Target, small ribosomal subunit protein uS10c: MVRPLNDFHEAKVRIKLSSYSASLLNLSCNNVLQSIKESNTSVKGPVFLPTRRRVYCVLRSPHVNKDSREHFEIRSHFRIIDISSCSSETIEMLMRLDLPTGVNIEIKT

Starting design, a helical minibinder of 74 residues: SGEDEAMVRELKRRLRGVLRAAQRLYRKHGSPLALKFIGYVERALEVNELNELMTRHNLVMAVFKLIEGQVESQ

The predicted pose of the binder on its target:
């Protein structure tokens, strides 16, 4: 059985973007994808992960104000972009990214 | 607030540590990529607003991990 020569040199890079704002996340994801296309790097399109929801119920002490029972919902949105190889051009692209405040990035190898 | 200022100081301490590690990497290998990264970290250290600094710090850490892997695998 013959394996491709790049099997042990393949650096699978997973970029995970997250934000509380879907609009900021979409903009950031598009910027990353545009930059990757300019670097001639093979990319698997964005994967939309399920939105994480945290619900807060504001109840203070016994006999709390029933009219102030409010549920606050904080949504975290996630996108994953997979890159089949990591080159110097890819790393330079990542350094040139202009990520807005509130968008978090995590890279796994 | 005082907690924000403490976090900014901690993030900058971590960034200075990364800066020293990147400088050592550049001296060892002479990589132009490492040199560009040093400038990138220096610009991140100019940020004083906590939320922006956190974003910069996370990206710096992520990029440094990739640079170490690429330079040492050559």
């Amino acid at each position: 059985m013959v394996r491709p020569l790049n099997d042990f040199h393949e650096a699978k890079v997973r970029i995970k973007l997250s934000s509380y704002s879907a609009s900021l996340l979409n903009l950031s994801c598009n910027n990353v994808l545009q930059s990757i296309k300019e670097s001639n790097t093979s990319v698997k399109g964005p994967v939309f992960l399920p939105t994480r929801r945290r619900v807060y119920c504001v109840l203070r002490s016994p006999h709390v104000n029933k009219d102030s029972r409010e549920h606050f919902e904080i949504r975290s949105h996630f996108r994953i972009i997979d890159i089949s190889s990591c080159s110097s051009e890819t790393i330079e692209m990542l350094m040139r990214l202009d990520l807005p405040t509130g968008v978090n990035i995590e890279i796994k190898t | 607030s005082g907690e924000d200022e403490a976090m900014v100081r901690e993030l900058k301490r971590r960034l200075r540590g990364v800066l020293r590690a990147a400088q050592r990497l550049y001296r060892k290998h002479g990589s132009p990529l490492a040199l560009k990264f040093i400038g990138y970290v220096e610009r991140a250290l100019e940020v004083n607003e906590l939320n922006e600094l956190m974003t910069r710090h996370n990206l710096v850490m992520a990029v440094f991990k990739l640079i170490e892997g690429q330079v040492e695998s050559q």

The site on the target spans a helix carrying S88, I91, E92, L94 and M95, a loop running through L97 to V103, and a strand from N104 to I107. The binder's second helix lies against the target helix, while its third reaches across helix, loop and strand. Every structure and every effect on binding described here comes from computation, not from experiment.

## Candidate 1: G17R

G17, in the binder's first helix, makes no lasting contact with the target. What does G17R do?

Result: Predicted binding is essentially unchanged, and the starting design remains the reference, the best so far. Arginine finds no steady partner either, probably because it lies too far from the site.

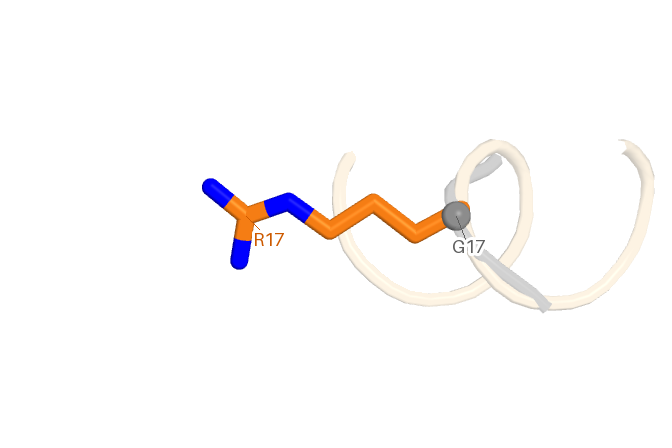
G17R, with the old side chain in gray and the new in orange; target residues, blue in these close-ups, are too distant to appear here. These views use one predicted model apiece and draw its polar contacts as dashes; a bond that most other predictions lack is treated as absent in the text.

## Candidate 2: L33K and F37W

In the binder's second helix, L33 rests against target S88, I91 and E92, and F37 against target M95. How do L33K and F37W fare together?

Result: The pair is predicted to impair binding severely. The binder can no longer be placed reliably, so its new contacts are unknown. A charge beside target I91 or a bulkier ring at M95 could be responsible.

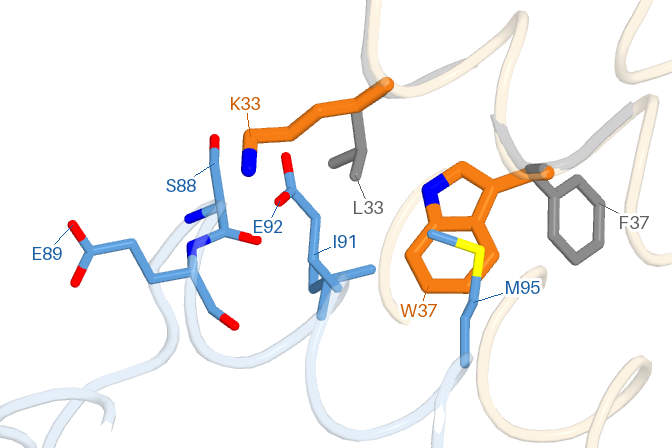
L33K and F37W superimposed on the reference pose, with target S88, I91, E92 and M95.

## Candidate 3: L33F

What if the same leucine, touching target S88, I91 and E92, changes alone and stays hydrophobic, as in L33F?

Result: Again the model predicts greatly impaired binding and settles on no trustworthy arrangement. The rigid phenyl ring may be too large for the space against the target helix.

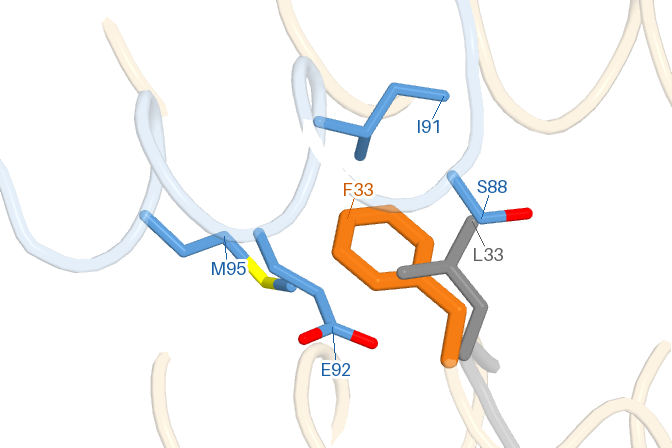
L33F laid over the reference pose, beside target S88, I91, E92 and M95.

## Candidate 4: K36Y and E52Y

Binder K36 forms a salt bridge with target E92, while E52, in the third helix, only grazes target T101. What follows from K36Y and E52Y?

Result: These mutations are expected to impair binding. Y36 leans on target M95 instead of E92, and Y52 holds no steady contact. Losing the charge pair is a plausible cause, though neither mutation is tested alone.

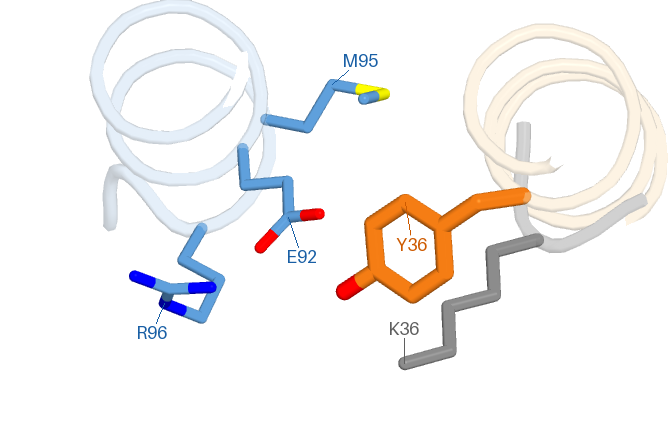
K36Y near target E92, M95 and R96.

## Candidate 5: L66V

L66, in the binder's third helix, nestles among target V13, C86, I91 and I107. What is the effect of L66V?

Result: Modelled binding is impaired. Valine still meets V13, I91 and I107 but no longer reaches C86, so the shorter side chain probably underfills this hydrophobic pocket.

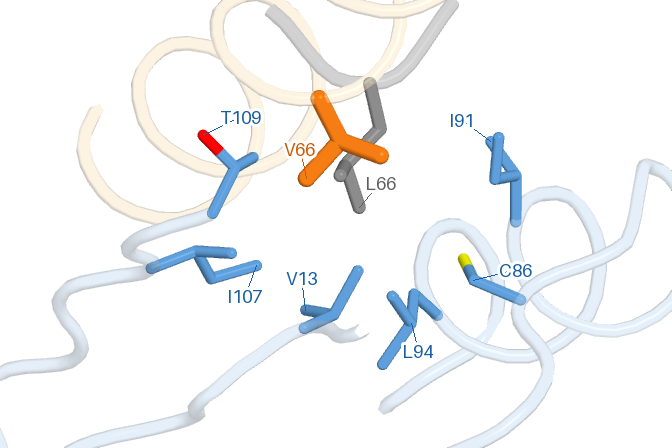
L66V among target V13, C86, I91 and I107.

## Candidate 6: L59H

Binder L59, also in the third helix, lies against I105 of the target strand. How does L59H compare?

Result: It is predicted to improve binding and becomes the reference. Histidine keeps the I105 contact, adds target M95, L97 and L99, and hydrogen-bonds to the backbone of L94. Nearby, binder T55 now touches target T101 and bonds to the backbone of G102. The ring likely suits this spot because it can lie among hydrophobic side chains while satisfying a polar backbone group.

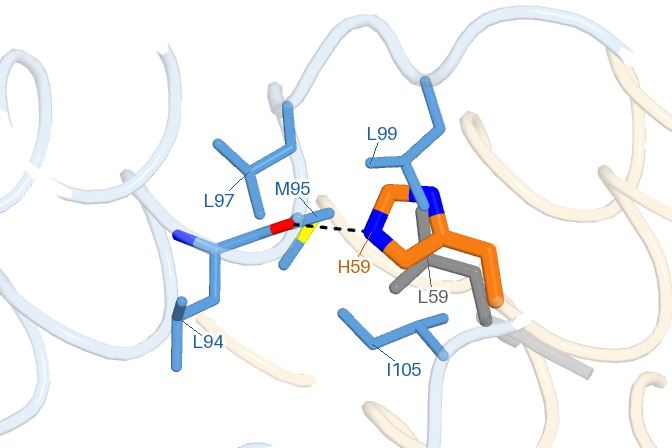
L59H with target L94, M95, L97, L99 and I105.

## Candidate 7: F37Y and Q70N

Binder F37 contacts target M95, and Q70, late in the third helix, touches target I91 and hydrogen-bonds to S88. What happens with F37Y and Q70N?

Result: Computed binding improves, and both mutations join L59H in the reference. Y37 and N70 keep their predecessors' partners, while binder R56 gains a hydrogen bond to the backbone of target L99. That bond may help, but the local contacts do not explain the gain or show which mutation supplies it.

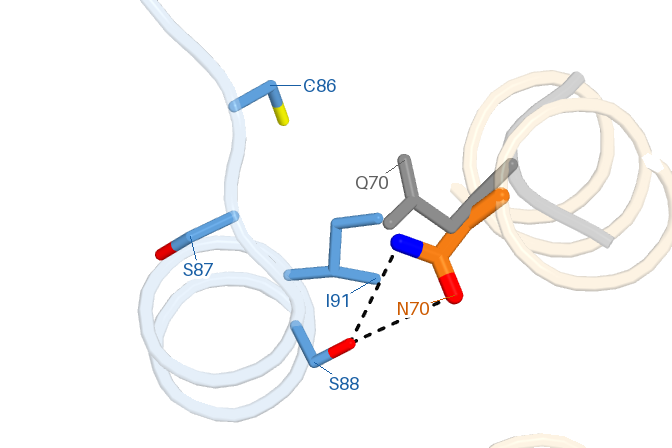
Q70N beside target C86, S87, S88 and I91.

## Candidate 8: K36H and N51T

Binder K36 pairs its charge with target E92, and N51, in the third helix, just brushes target T101. Where do K36H and N51T lead?

Result: A large impairment of binding is predicted. H36 touches E92 and hydrogen-bonds to it, and T51 settles against T101, but the salt bridge is gone. Mostly uncharged, histidine may be a poor substitute for lysine here, although N51T could share the blame.

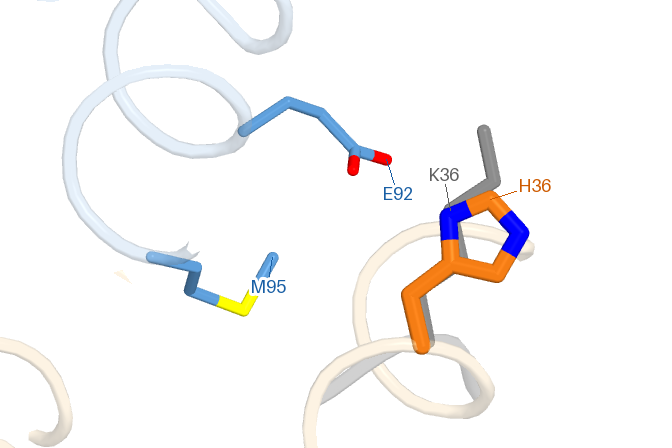
K36H facing target E92 and M95.

## Candidate 9: N58D and I67L

In the binder's third helix, N58 hydrogen-bonds to target N104, and I67 sits against target I91 and M95. What do N58D and I67L bring?

Result: Together they sharply impair predicted binding. D58 only skims target N104 and I105, L67 hardly reaches I91, and binder R56 loses its bond to the target loop. Aspartate cannot donate a side-chain hydrogen bond as asparagine does, which may matter, as may the looser fit of leucine.

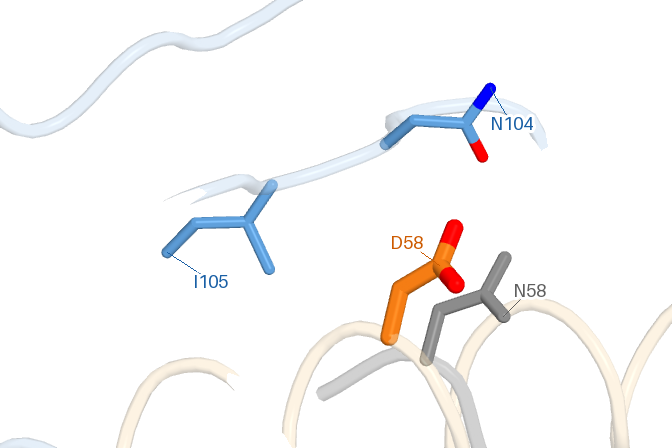
N58D next to target N104 and I105.

## Candidate 10: Y40M

Y40, in the binder's second helix, rests on target M95. What comes of Y40M?

Result: The mutation is predicted to improve binding and is carried into the reference. M40 also contacts M95. Elsewhere, binder N58 adds packing against target N104, and binder N70 loses its hydrogen bond to target S88. Flexible methionine may fit around M95 more easily than a ring, though the contacts give no clear explanation.

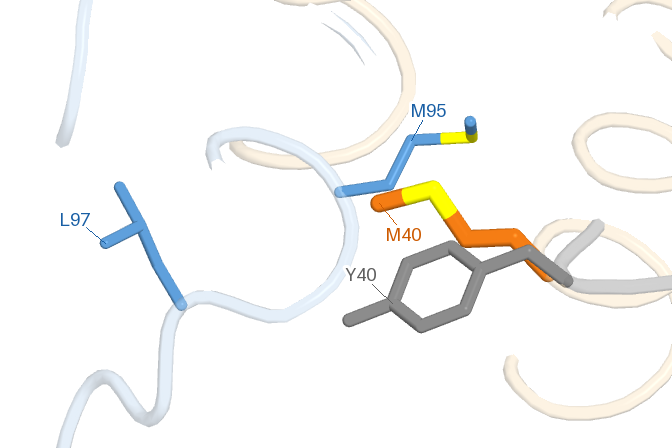
Y40M with target M95 and L97.

## Candidate 11: Y37F and T55Q

Binder Y37 touches target M95, while T55 meets target T101 and bonds to the backbone of G102. How does the design respond to Y37F and T55Q?

Result: Binding is impaired in the model. F37 keeps M95, and Q55 lies against target L99 and T101, but the bond to G102 disappears, as does that from binder R56 to L99. Glutamine may be too long to engage the loop as threonine does, though removing the tyrosine hydroxyl could also contribute.

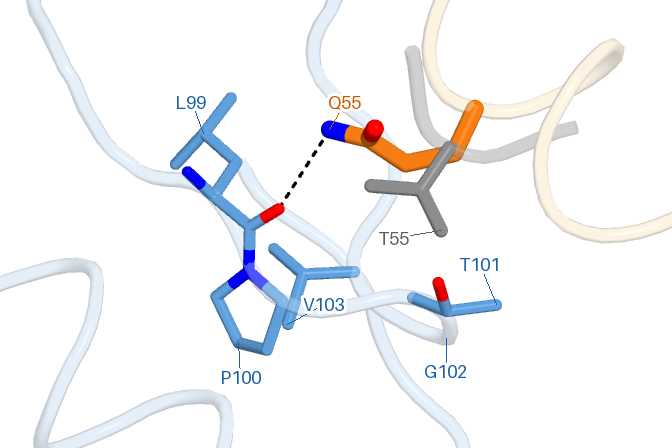
T55Q along the target loop from L99 to V103.

## Candidate 12: N70Y

Binder N70 now contacts only target I91. What does N70Y change?

Result: Predicted binding stays about level, so the reference keeps N70. Tyrosine spreads over target S87, S88 and I91, but binder A62 and L66 lose touch with target E106 and I107, respectively. The gains may be offset by these losses along the strand.

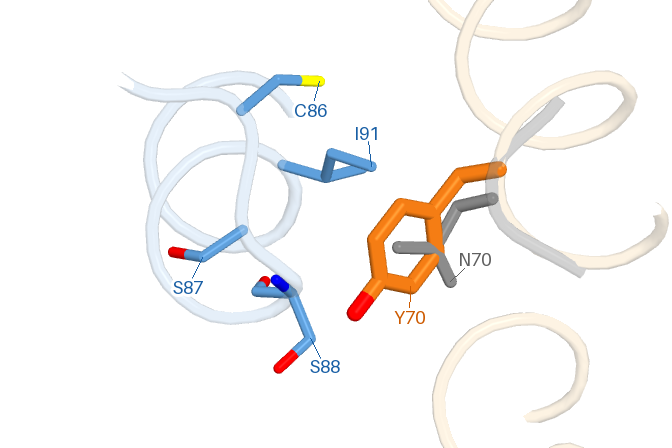
N70Y near target C86, S87, S88 and I91.

## Candidate 13: H59L

Binder H59 bonds to the backbone of target L94 and sits among L97, L99 and I105. What happens when H59L restores the starting residue?

Result: The reversal is expected to impair binding. Leucine touches L97 and I105, but its side chain cannot make the hydrogen bond, and binder T55 and R56 lose their bonds to the target loop. This agrees with candidate 6 and suggests that histidine also helps position its neighbours.

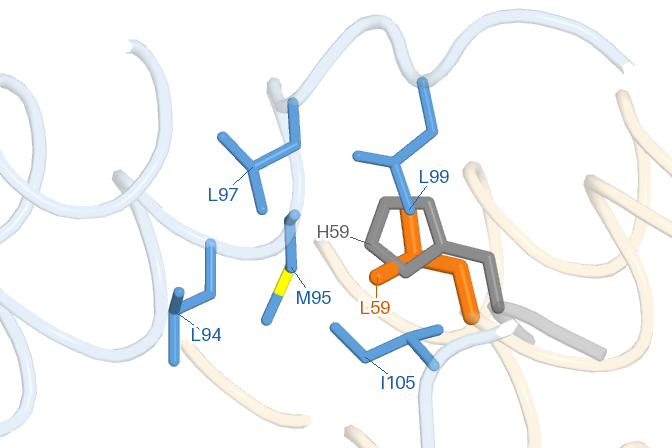
H59L amid target L94, L97, L99 and I105.

## Candidate 14: N58Q and H59M

Binder N58 touches and hydrogen-bonds to target N104, while H59 links the target's L94 backbone with L97, L99 and I105. What about N58Q with H59M?

Result: The prediction is for heavily impaired binding. Q58 contacts target N104 and I105 and shifts its bond to the V103 backbone, while M59 retains only L99. The loop bonds of binder T55 and R56 vanish again. Losing histidine probably accounts for part of this, but the share due to N58Q is unknown.

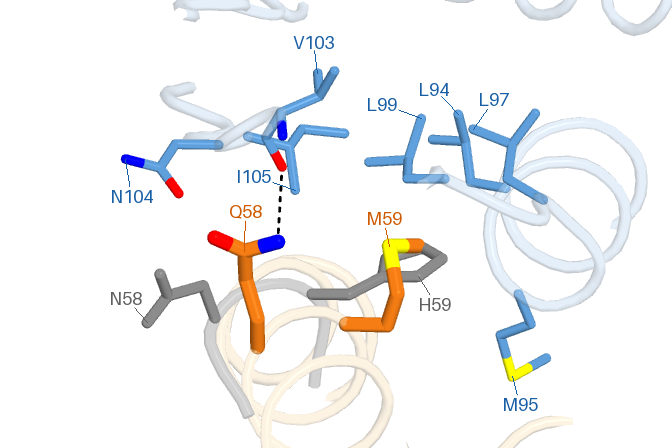
N58Q and H59M with target L94, L99, V103, N104 and I105.

## Candidate 15: I67V

Binder I67 lies against I91 and M95 of the target helix. How does I67V fare?

Result: Computed binding hardly moves, and I67 stays in the reference. Valine makes only glancing contact with both residues, while binder L33 picks up target M95. Close packing at position 67 appears dispensable, hinting that N58D mattered more in candidate 9, although leucine need not behave like valine.

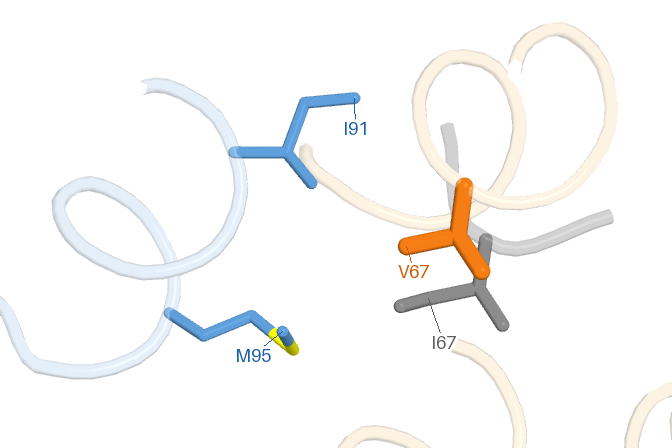
I67V opposite target I91 and M95.

## Candidate 16: H59V

Binder H59 reaches target L97, L99, I105 and the backbone of L94. What is the outcome of H59V?

Result: It is predicted to impair binding drastically. Valine scarcely reaches any of these residues, and binder T55 and R56 once more lose their loop bonds. It fares worse than leucine, likely because it gives up reach as well as the hydrogen bond.

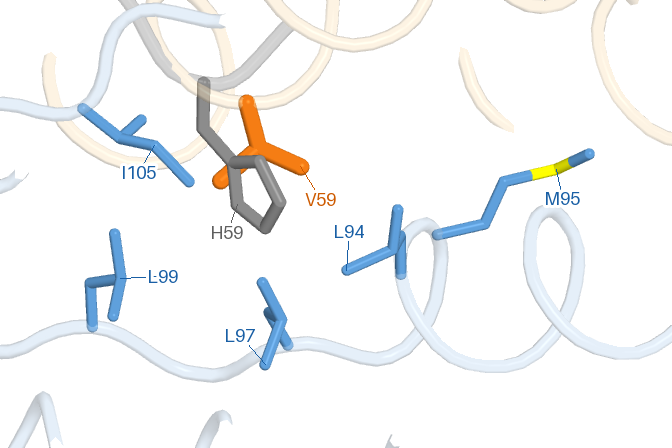
H59V with target L94, L97, L99 and I105.

## Candidate 17: L66K

In the reference, binder L66 is tucked against target C86, I91 and I107. What does L66K do there?

Result: Modelled binding is severely impaired, with no dependable placement of the binder from which to read contacts. Burying a charge in this hydrophobic pocket is the likely cost.

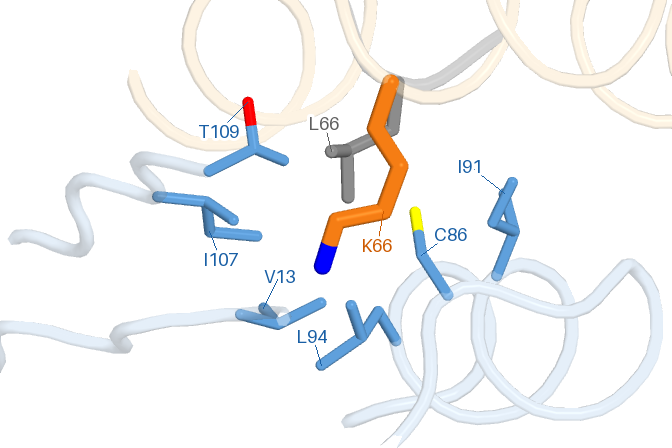
L66K superimposed on the reference pose, among target V13, C86, I91 and I107.

## Candidate 18: L33F

Binder L33 still meets target S88, I91 and E92. How does L33F behave in the current reference?

Result: As in candidate 3, it greatly impairs predicted binding. This time the contacts can be read: F33 touches target S88, I91 and M95 but leaves E92, and binder I67 loses target I91. The ring may crowd the helices out of their close fit.

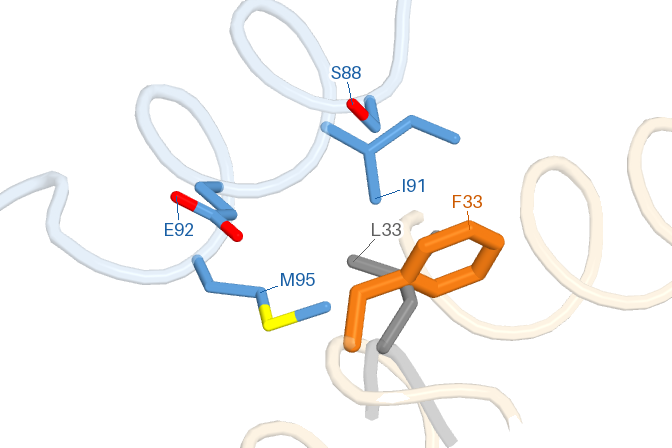
L33F against target S88, I91, E92 and M95.

## The best design

The best design of the series has this sequence: SGEDEAMVRELKRRLRGVLRAAQRLYRKHGSPLALKYIGMVERALEVNELNELMTRHNHVMAVFKLIEGNVESQ

It carries F37Y, Y40M, L59H and Q70N, which together are predicted to improve binding greatly over the start, and its interface is modelled with confidence.

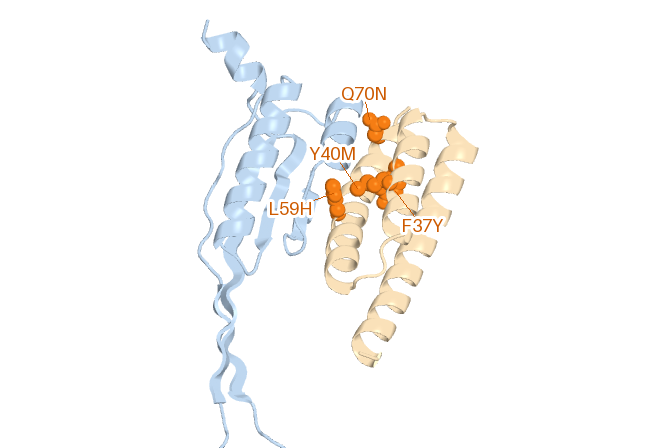
The whole final complex, with the target in pale blue, the binder in pale orange and the side chains changed by F37Y, Y40M, L59H and Q70N as orange spheres.

## What does this target want from a binder?

The predictions favor well-fitted hydrophobic side chains along the target helix, combined with hydrogen bonds to the target backbone. At binder position 59 they prefer histidine, which bonds to target L94 while lying among L97, L99 and I105. Around it, binder T55, R56 and N58 bond to target G102, L99 and N104, respectively, although none of the three is tested alone.

Leucine is favored at binder positions 33 and 66, both against target I91. Methionine is preferred to tyrosine at position 40, beside target M95, and a positive charge at 36 appears to suit target E92, though that evidence comes from paired mutations. Binder Y37 and N70 are supported only as a pair, and positions 17, 67 and 70 each tolerate a substitution.

The predictions argue against phenylalanine at binder position 33, a shorter or charged residue at 66, and a purely nonpolar one at 59. More tentatively, they discourage changes that sacrifice the salt bridge to target E92 or the hydrogen bonds to the target's loop and strand.